Side-chain changes in a minibinder for an acyl carrier protein

The target is an acyl carrier protein from Streptomycetaceae: MEPVYDVMTRLLTEHFGVPEDQIRPDATFEALEFDSLARLELGMVLADTFGVSLPEDQVDMTLAEAAEHLTAAVGAAAAAESLQKAVR

The starting design is an 88-residue minibinder: MPPEQRARLMRRMKGLAKDLRLGHRAYRRNERFANEEELLRWVYGQYDALRAQLDEEEQRELDRTFQQYLARLRRELVKLARERAAAA

The site on the target is mostly helical. It combines nonpolar residues (F16, L37, A38, L40, M44 and V45) with polar H15 and S36 and acidic E41 and D48, while another acid, D35, lies in a loop. All structures and outcomes here come from computed predictions, and no affinity has been measured.

At the start, binder helix 1 sets M13 and K14 against target M44, A17 and K18 against target E41, and L20 against target L37. Binder K14 and R21 form salt bridges with target D48 and E41, respectively. From binder helix 3, F66 meets target L40, and Y69 meets target S36 and L37.

Each step ranks one mutation against the baseline, the best design so far. All mutations are in the binder, and target residues are marked as such.

1. Q: If R21→V is made, would you predict a stronger or weaker binder? A: Weaker, in the prediction. On helix 1, R21 rests against target F16 and forms a salt bridge with target E41. Valine is short and uncharged, so it probably cannot replace either interaction, though the variant yields no reliable binding arrangement to inspect. R21 stays.

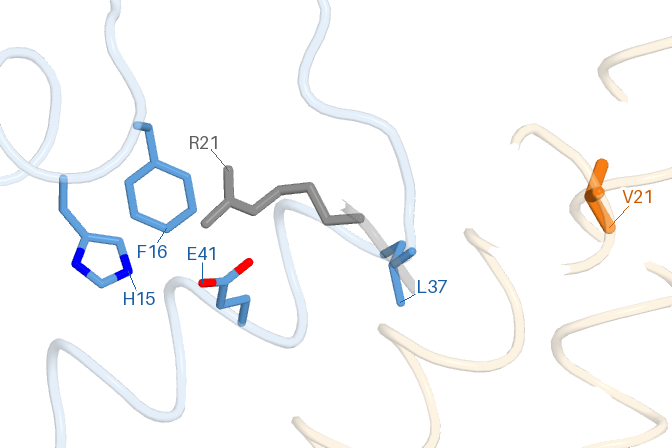
R21→V laid onto the earlier design's pose, with the old side chain in gray, the new one in orange, and target H15, F16, L37 and E41 in blue. Each close-up shows one of several predicted models, with close polar atoms joined by dashes; some don't hold up in repeat predictions, and the text doesn't count them.

2. Q: Is Q68→N positive, negative or null for predicted affinity? A: Null, most likely. Neither amide keeps a consistent contact with the target from this helix 3 position, which may be why shortening it matters little. Elsewhere, R21 loses its packing against target E41 at no evident cost. The baseline is unchanged.

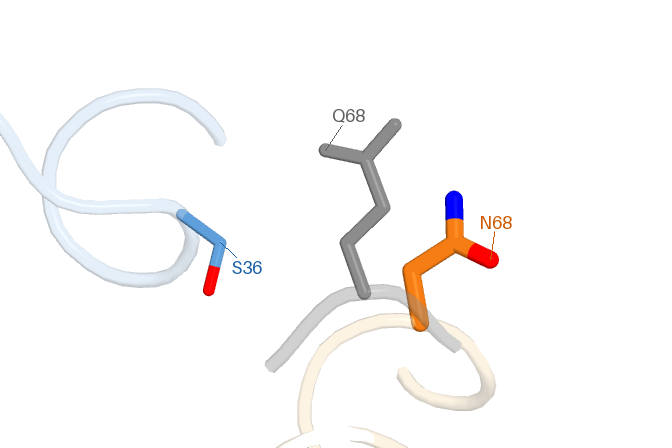
Q68→N, shown with target S36.

3. Q: Does T65→K strengthen the modelled binding? A: No, modelled binding stays about the same. T65, on helix 3, only grazes target L40, whereas the longer lysine lies against target M44. The binder shifts, bringing K14 onto target V45 and letting R72 touch target S36 and hydrogen-bond to its backbone. Meanwhile K18 leaves target E41 and F66 leaves target L40, so gains and losses may cancel. T65 stays.

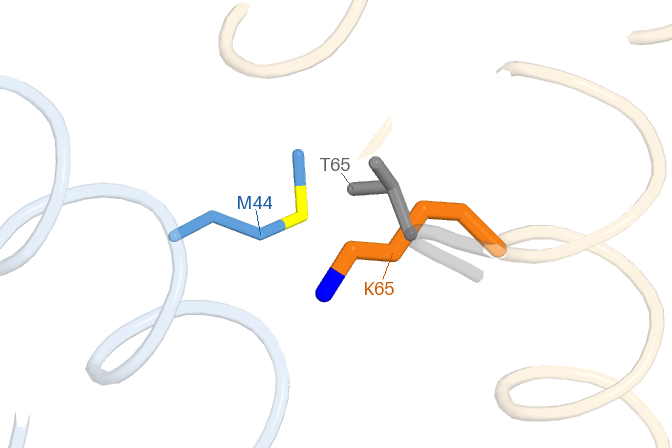
T65→K with target M44, the old binder laid onto the new pose.

4. Q: Would the R72→A variant be expected to lose grip on the target? A: No, its predicted grip tightens. In the baseline, R72 on helix 3 has no lasting partner, but alanine nestles against target S36. The binder shifts, and E76 now touches and hydrogen-bonds to target S36, although it also nears the like charge of target D35, and F66 loses target L40. A small side chain plausibly lets this part of the helix settle closer. R72→A joins the baseline.

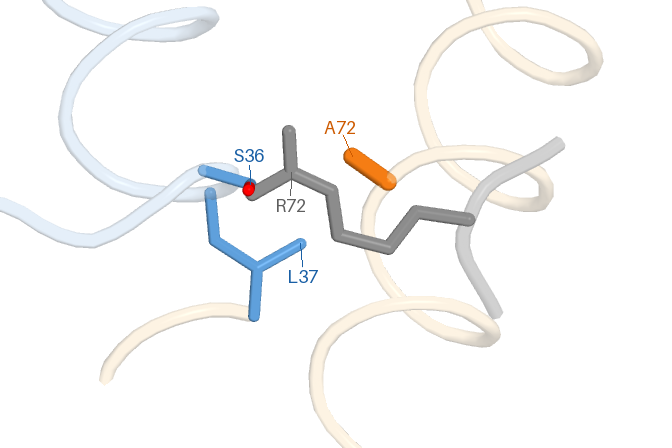
R72→A with target S36 and L37, the old binder laid onto the new pose.

5. Q: Is the interaction likely to be reinforced by A17→K? A: No, it is predicted to be severely undermined. A17 on helix 1 sits directly against target E41, and with lysine the binder has no dependable placement. A positive charge beside an acid looks attractive, but the space probably fits a methyl group and not a long chain. A17 stays.

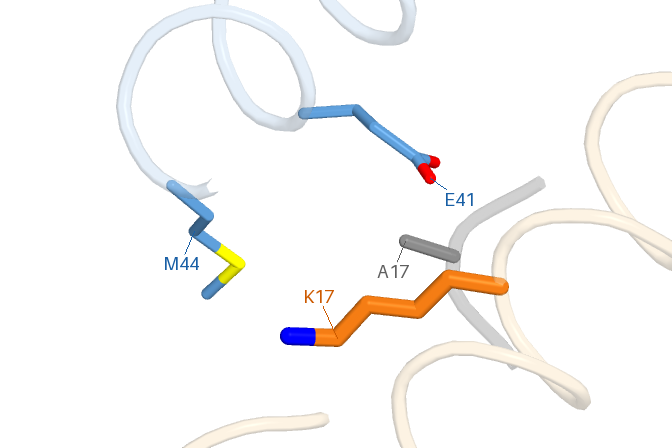
A17→K, shown with target E41 and M44.

6. Q: With E76→F, would you expect a stronger or weaker binder? A: Much weaker, as computed. E76 on helix 3 lies against target D35 and S36, hydrogen-bonding to both the side chain and the backbone of that serine. Phenylalanine cannot form those bonds, which may explain why no convincing complex emerges. The baseline keeps E76.

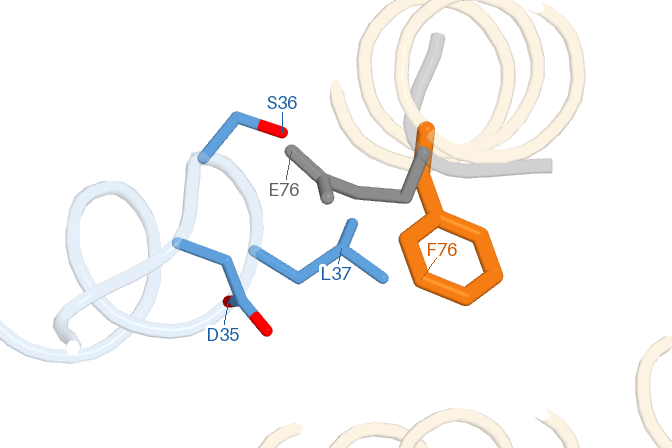
E76→F, shown with target D35, S36 and L37.

7. Q: How would you rate K18→N for predicted affinity: positive, negative or null? A: Negative, most likely. In the current baseline, K18 reaches from helix 1 to hydrogen-bond with the backbone of target H15. Asparagine gives up that bond and rests on target E41. Losing length and positive charge beside an acidic surface may be what hurts. K18 stays.

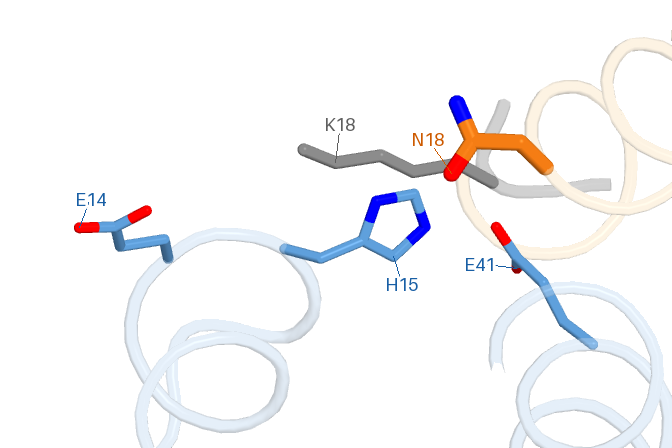
K18→N, shown with target E14, H15 and E41.

8. Q: Does K18→R strengthen the computed binding? A: No, computed binding is about level. Arginine also trades the bond to target H15 for contact with target E41, yet avoids the penalty seen with asparagine. This suggests that a long, positive side chain matters more here than that particular hydrogen bond. The mutation is not carried forward.

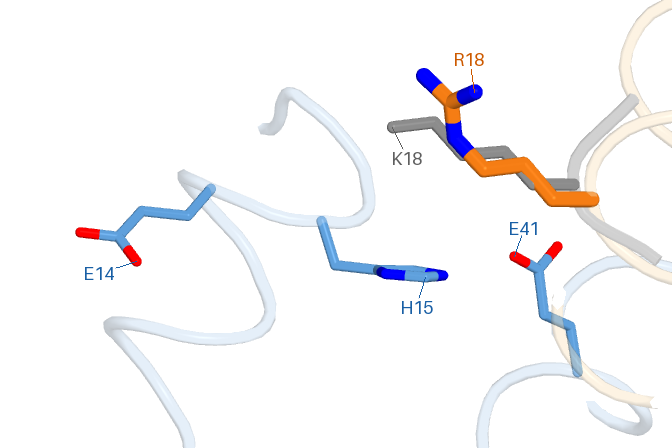
K18→R, shown with target E14, H15 and E41.

9. Q: If the Y69→E variant were made, would its modelled grip loosen? A: Yes, it is predicted to loosen greatly. Y69 on helix 3 covers target L37 and L40, while the glutamate variant cannot be placed with confidence. Pressing a charge against leucines probably strips it of water without supplying a polar partner. The baseline stands.

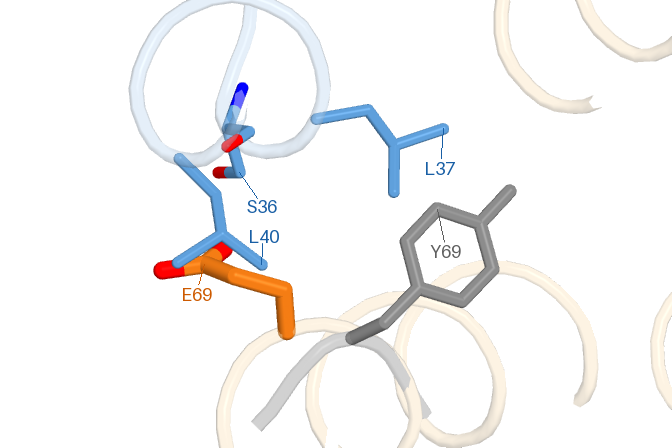
Y69→E laid onto the earlier design's pose, with target S36, L37 and L40.

10. Q: Is E76→S likely to reinforce the interaction? A: No, the predicted interaction is far weaker. Serine removes the like charge next to target D35, but the variant has no trustworthy bound position. Although serine can hydrogen-bond, it is probably too short to reproduce glutamate's bonds to target S36. E76 stays.

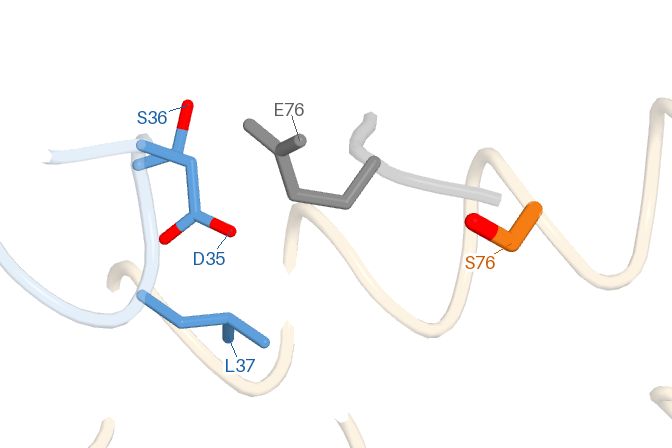
E76→S laid onto the earlier design's pose, with target D35, S36 and L37.

11. Q: If Y69→I is made, would you call the modelled result a stronger or weaker binder? A: Stronger, by prediction. Isoleucine keeps tyrosine's contact with target L40 and gives up target L37, which R21 and A72 now touch. Taken with step 9, this suggests that the position favors nonpolar character, and that a compact side chain leaves room for other residues to close in. Y69→I joins R72→A in the baseline.

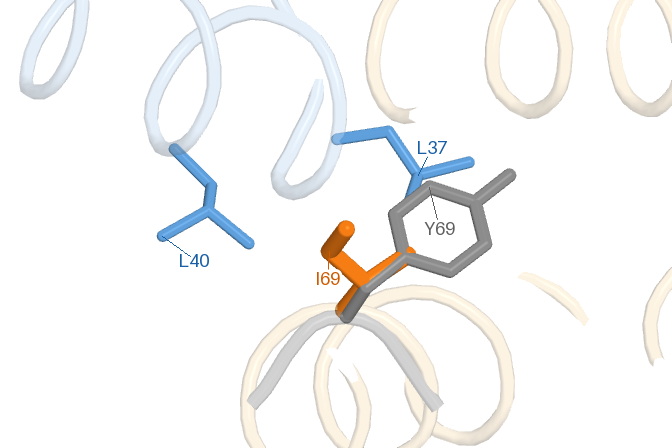
Y69→I, shown with target L37 and L40.

12. Q: Does R21→N rate as positive, negative or null for computed affinity? A: Most likely negative. R21 now stretches across target F16, L37 and A38 and pairs with the charge of target E41. Asparagine still touches target L37, but drops the other nonpolar contacts and exchanges the salt bridge for a hydrogen bond. Binder L73 also loses target L37. As with valine, the missing reach and charge are the probable cause. R21 stays.

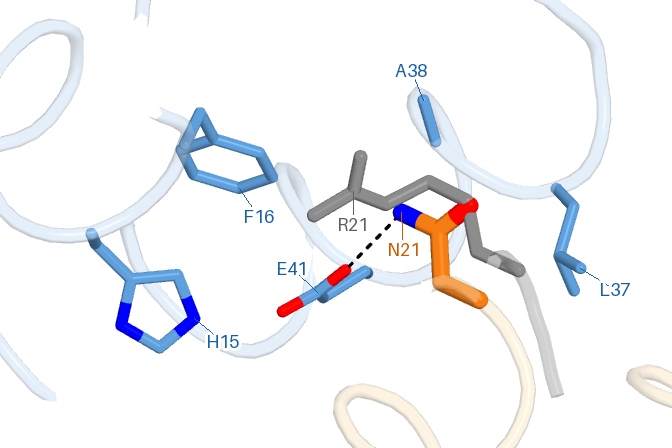
R21→N, shown with target H15, F16, L37, A38 and E41.

13. Q: Is Q68→R predicted to strengthen binding? A: No, predicted binding remains much the same. Q68 now leans on target L40, and arginine only brushes it. With asparagine also neutral in step 2, this position appears to contribute little. The baseline keeps Q68.

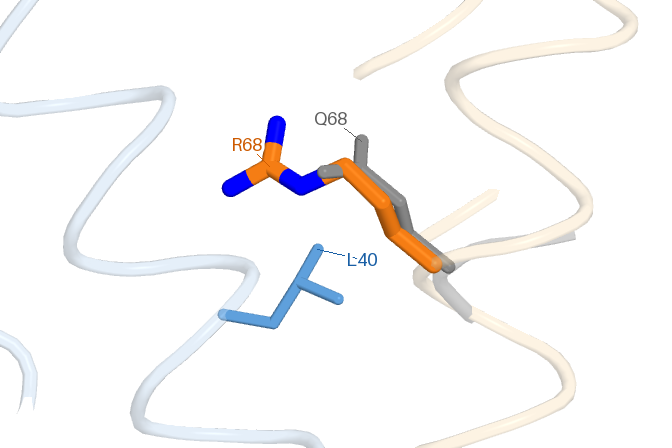
Q68→R, shown with target L40.

14. Q: Would E76→K be expected to cost the binder grip? A: Yes, its computed grip loosens sharply. Lysine could in principle pair with target D35, yet no well-defined complex results. Unlike glutamate, its side chain cannot accept hydrogen bonds from target S36. Together with phenylalanine and serine, it suggests that those bonds outweigh any repulsion from the neighboring acid. E76 stays.

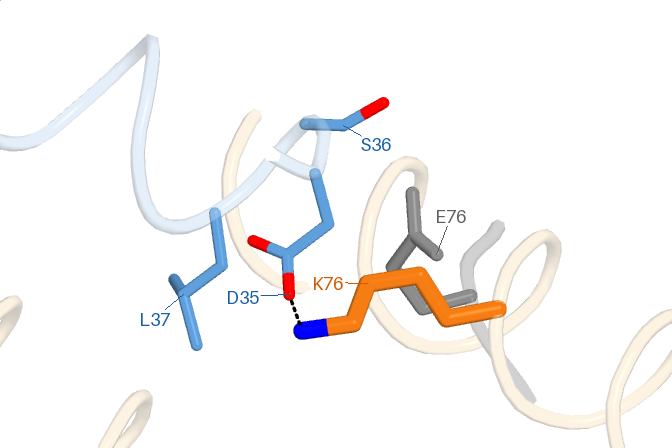
E76→K, shown with target D35, S36 and L37.

15. Q: Is the interaction with the target likely to be reinforced by K14→I? A: Yes, it is predicted to be reinforced. K14 on helix 1 lies over target M44 and V45 and forms a salt bridge with target D48. Isoleucine touches all of these, while binder R11 takes over the salt bridge and M10 gains contact with target M44. A branched hydrocarbon probably suits this nonpolar patch better, especially with a neighbor supplying the charge. K14→I enters the baseline.

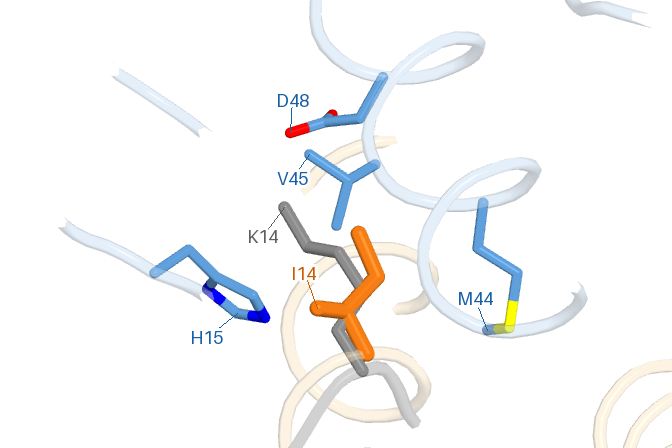
K14→I, shown with target H15, M44, V45 and D48.

16. Q: Would you predict a stronger or weaker binder from L73→E? A: Far weaker, in the model. L73 on helix 3 sits against target L37, and the glutamate variant finds no reliable fit. The likely reason is that a charge replaces a leucine-to-leucine contact, on a site that is already acidic. L73 stays.

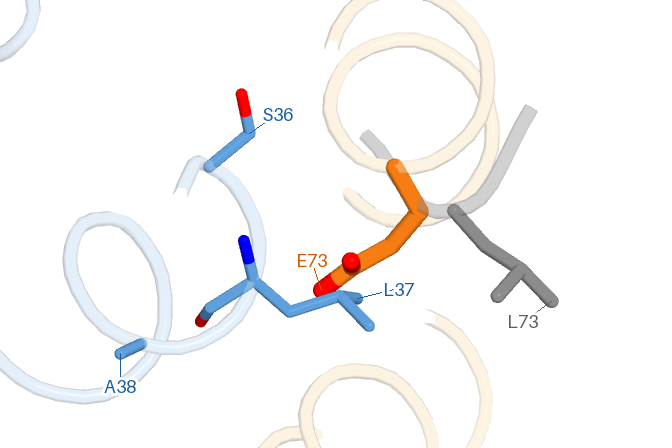
L73→E laid onto the earlier design's pose, with target S36, L37 and A38.

17. Q: Is L20→I positive, negative or null for expected affinity? A: Null, most likely. From helix 1, leucine and isoleucine alike only skim target L37, so their shape probably matters little. Elsewhere, E76 gains contact with target L37 and R21 loses its packing against target E41. The baseline keeps L20.

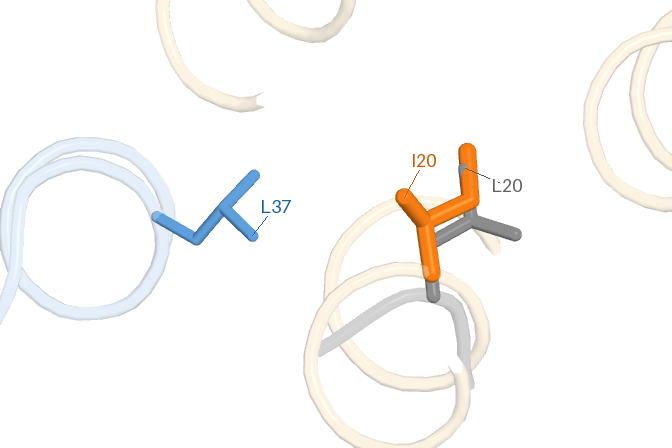
L20→I, shown with target L37.

The best design of the series carries K14→I, Y69→I and R72→A. It ranks far above the start, and its interface is predicted with confidence.

Its sequence is: MPPEQRARLMRRMIGLAKDLRLGHRAYRRNERFANEEELLRWVYGQYDALRAQLDEEEQRELDRTFQQILAALRRELVKLARERAAAA

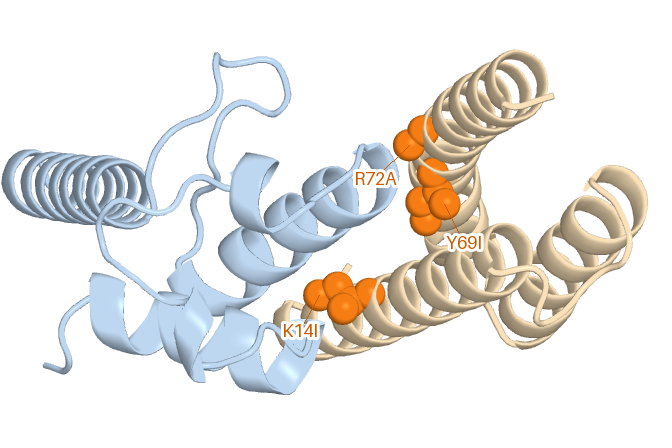
The whole final complex, with the target in pale blue, the binder in pale orange, and the side chains that differ from the start as orange spheres.

On binder helix 1, the predictions favor nonpolar side chains, M10 and I14, over the patch formed by target M44 and V45, with R11 alongside to pair with target D48. Around target E41, they favor a small residue at 17, lysine or arginine at 18, and arginine at 21, which combines a salt bridge with packing against target F16 and A38.

On binder helix 3, they favor compact, nonpolar I69 against target L40, small A72 against target S36 and L37, and L73 against target L37. Glutamate is strongly preferred at 76, where it hydrogen-bonds to target S36 despite the nearby target D35. Binder positions 20, 65 and 68 tolerate the mutations tried.

The predictions disfavor acids at binder positions 69 and 73, shorter neutral side chains at 18 and 21, and every replacement tried for E76. They also disfavor lysine at 17 or 76: a nearby acid on the target seems too little reason to add a positive charge where close packing or hydrogen bonds would be lost.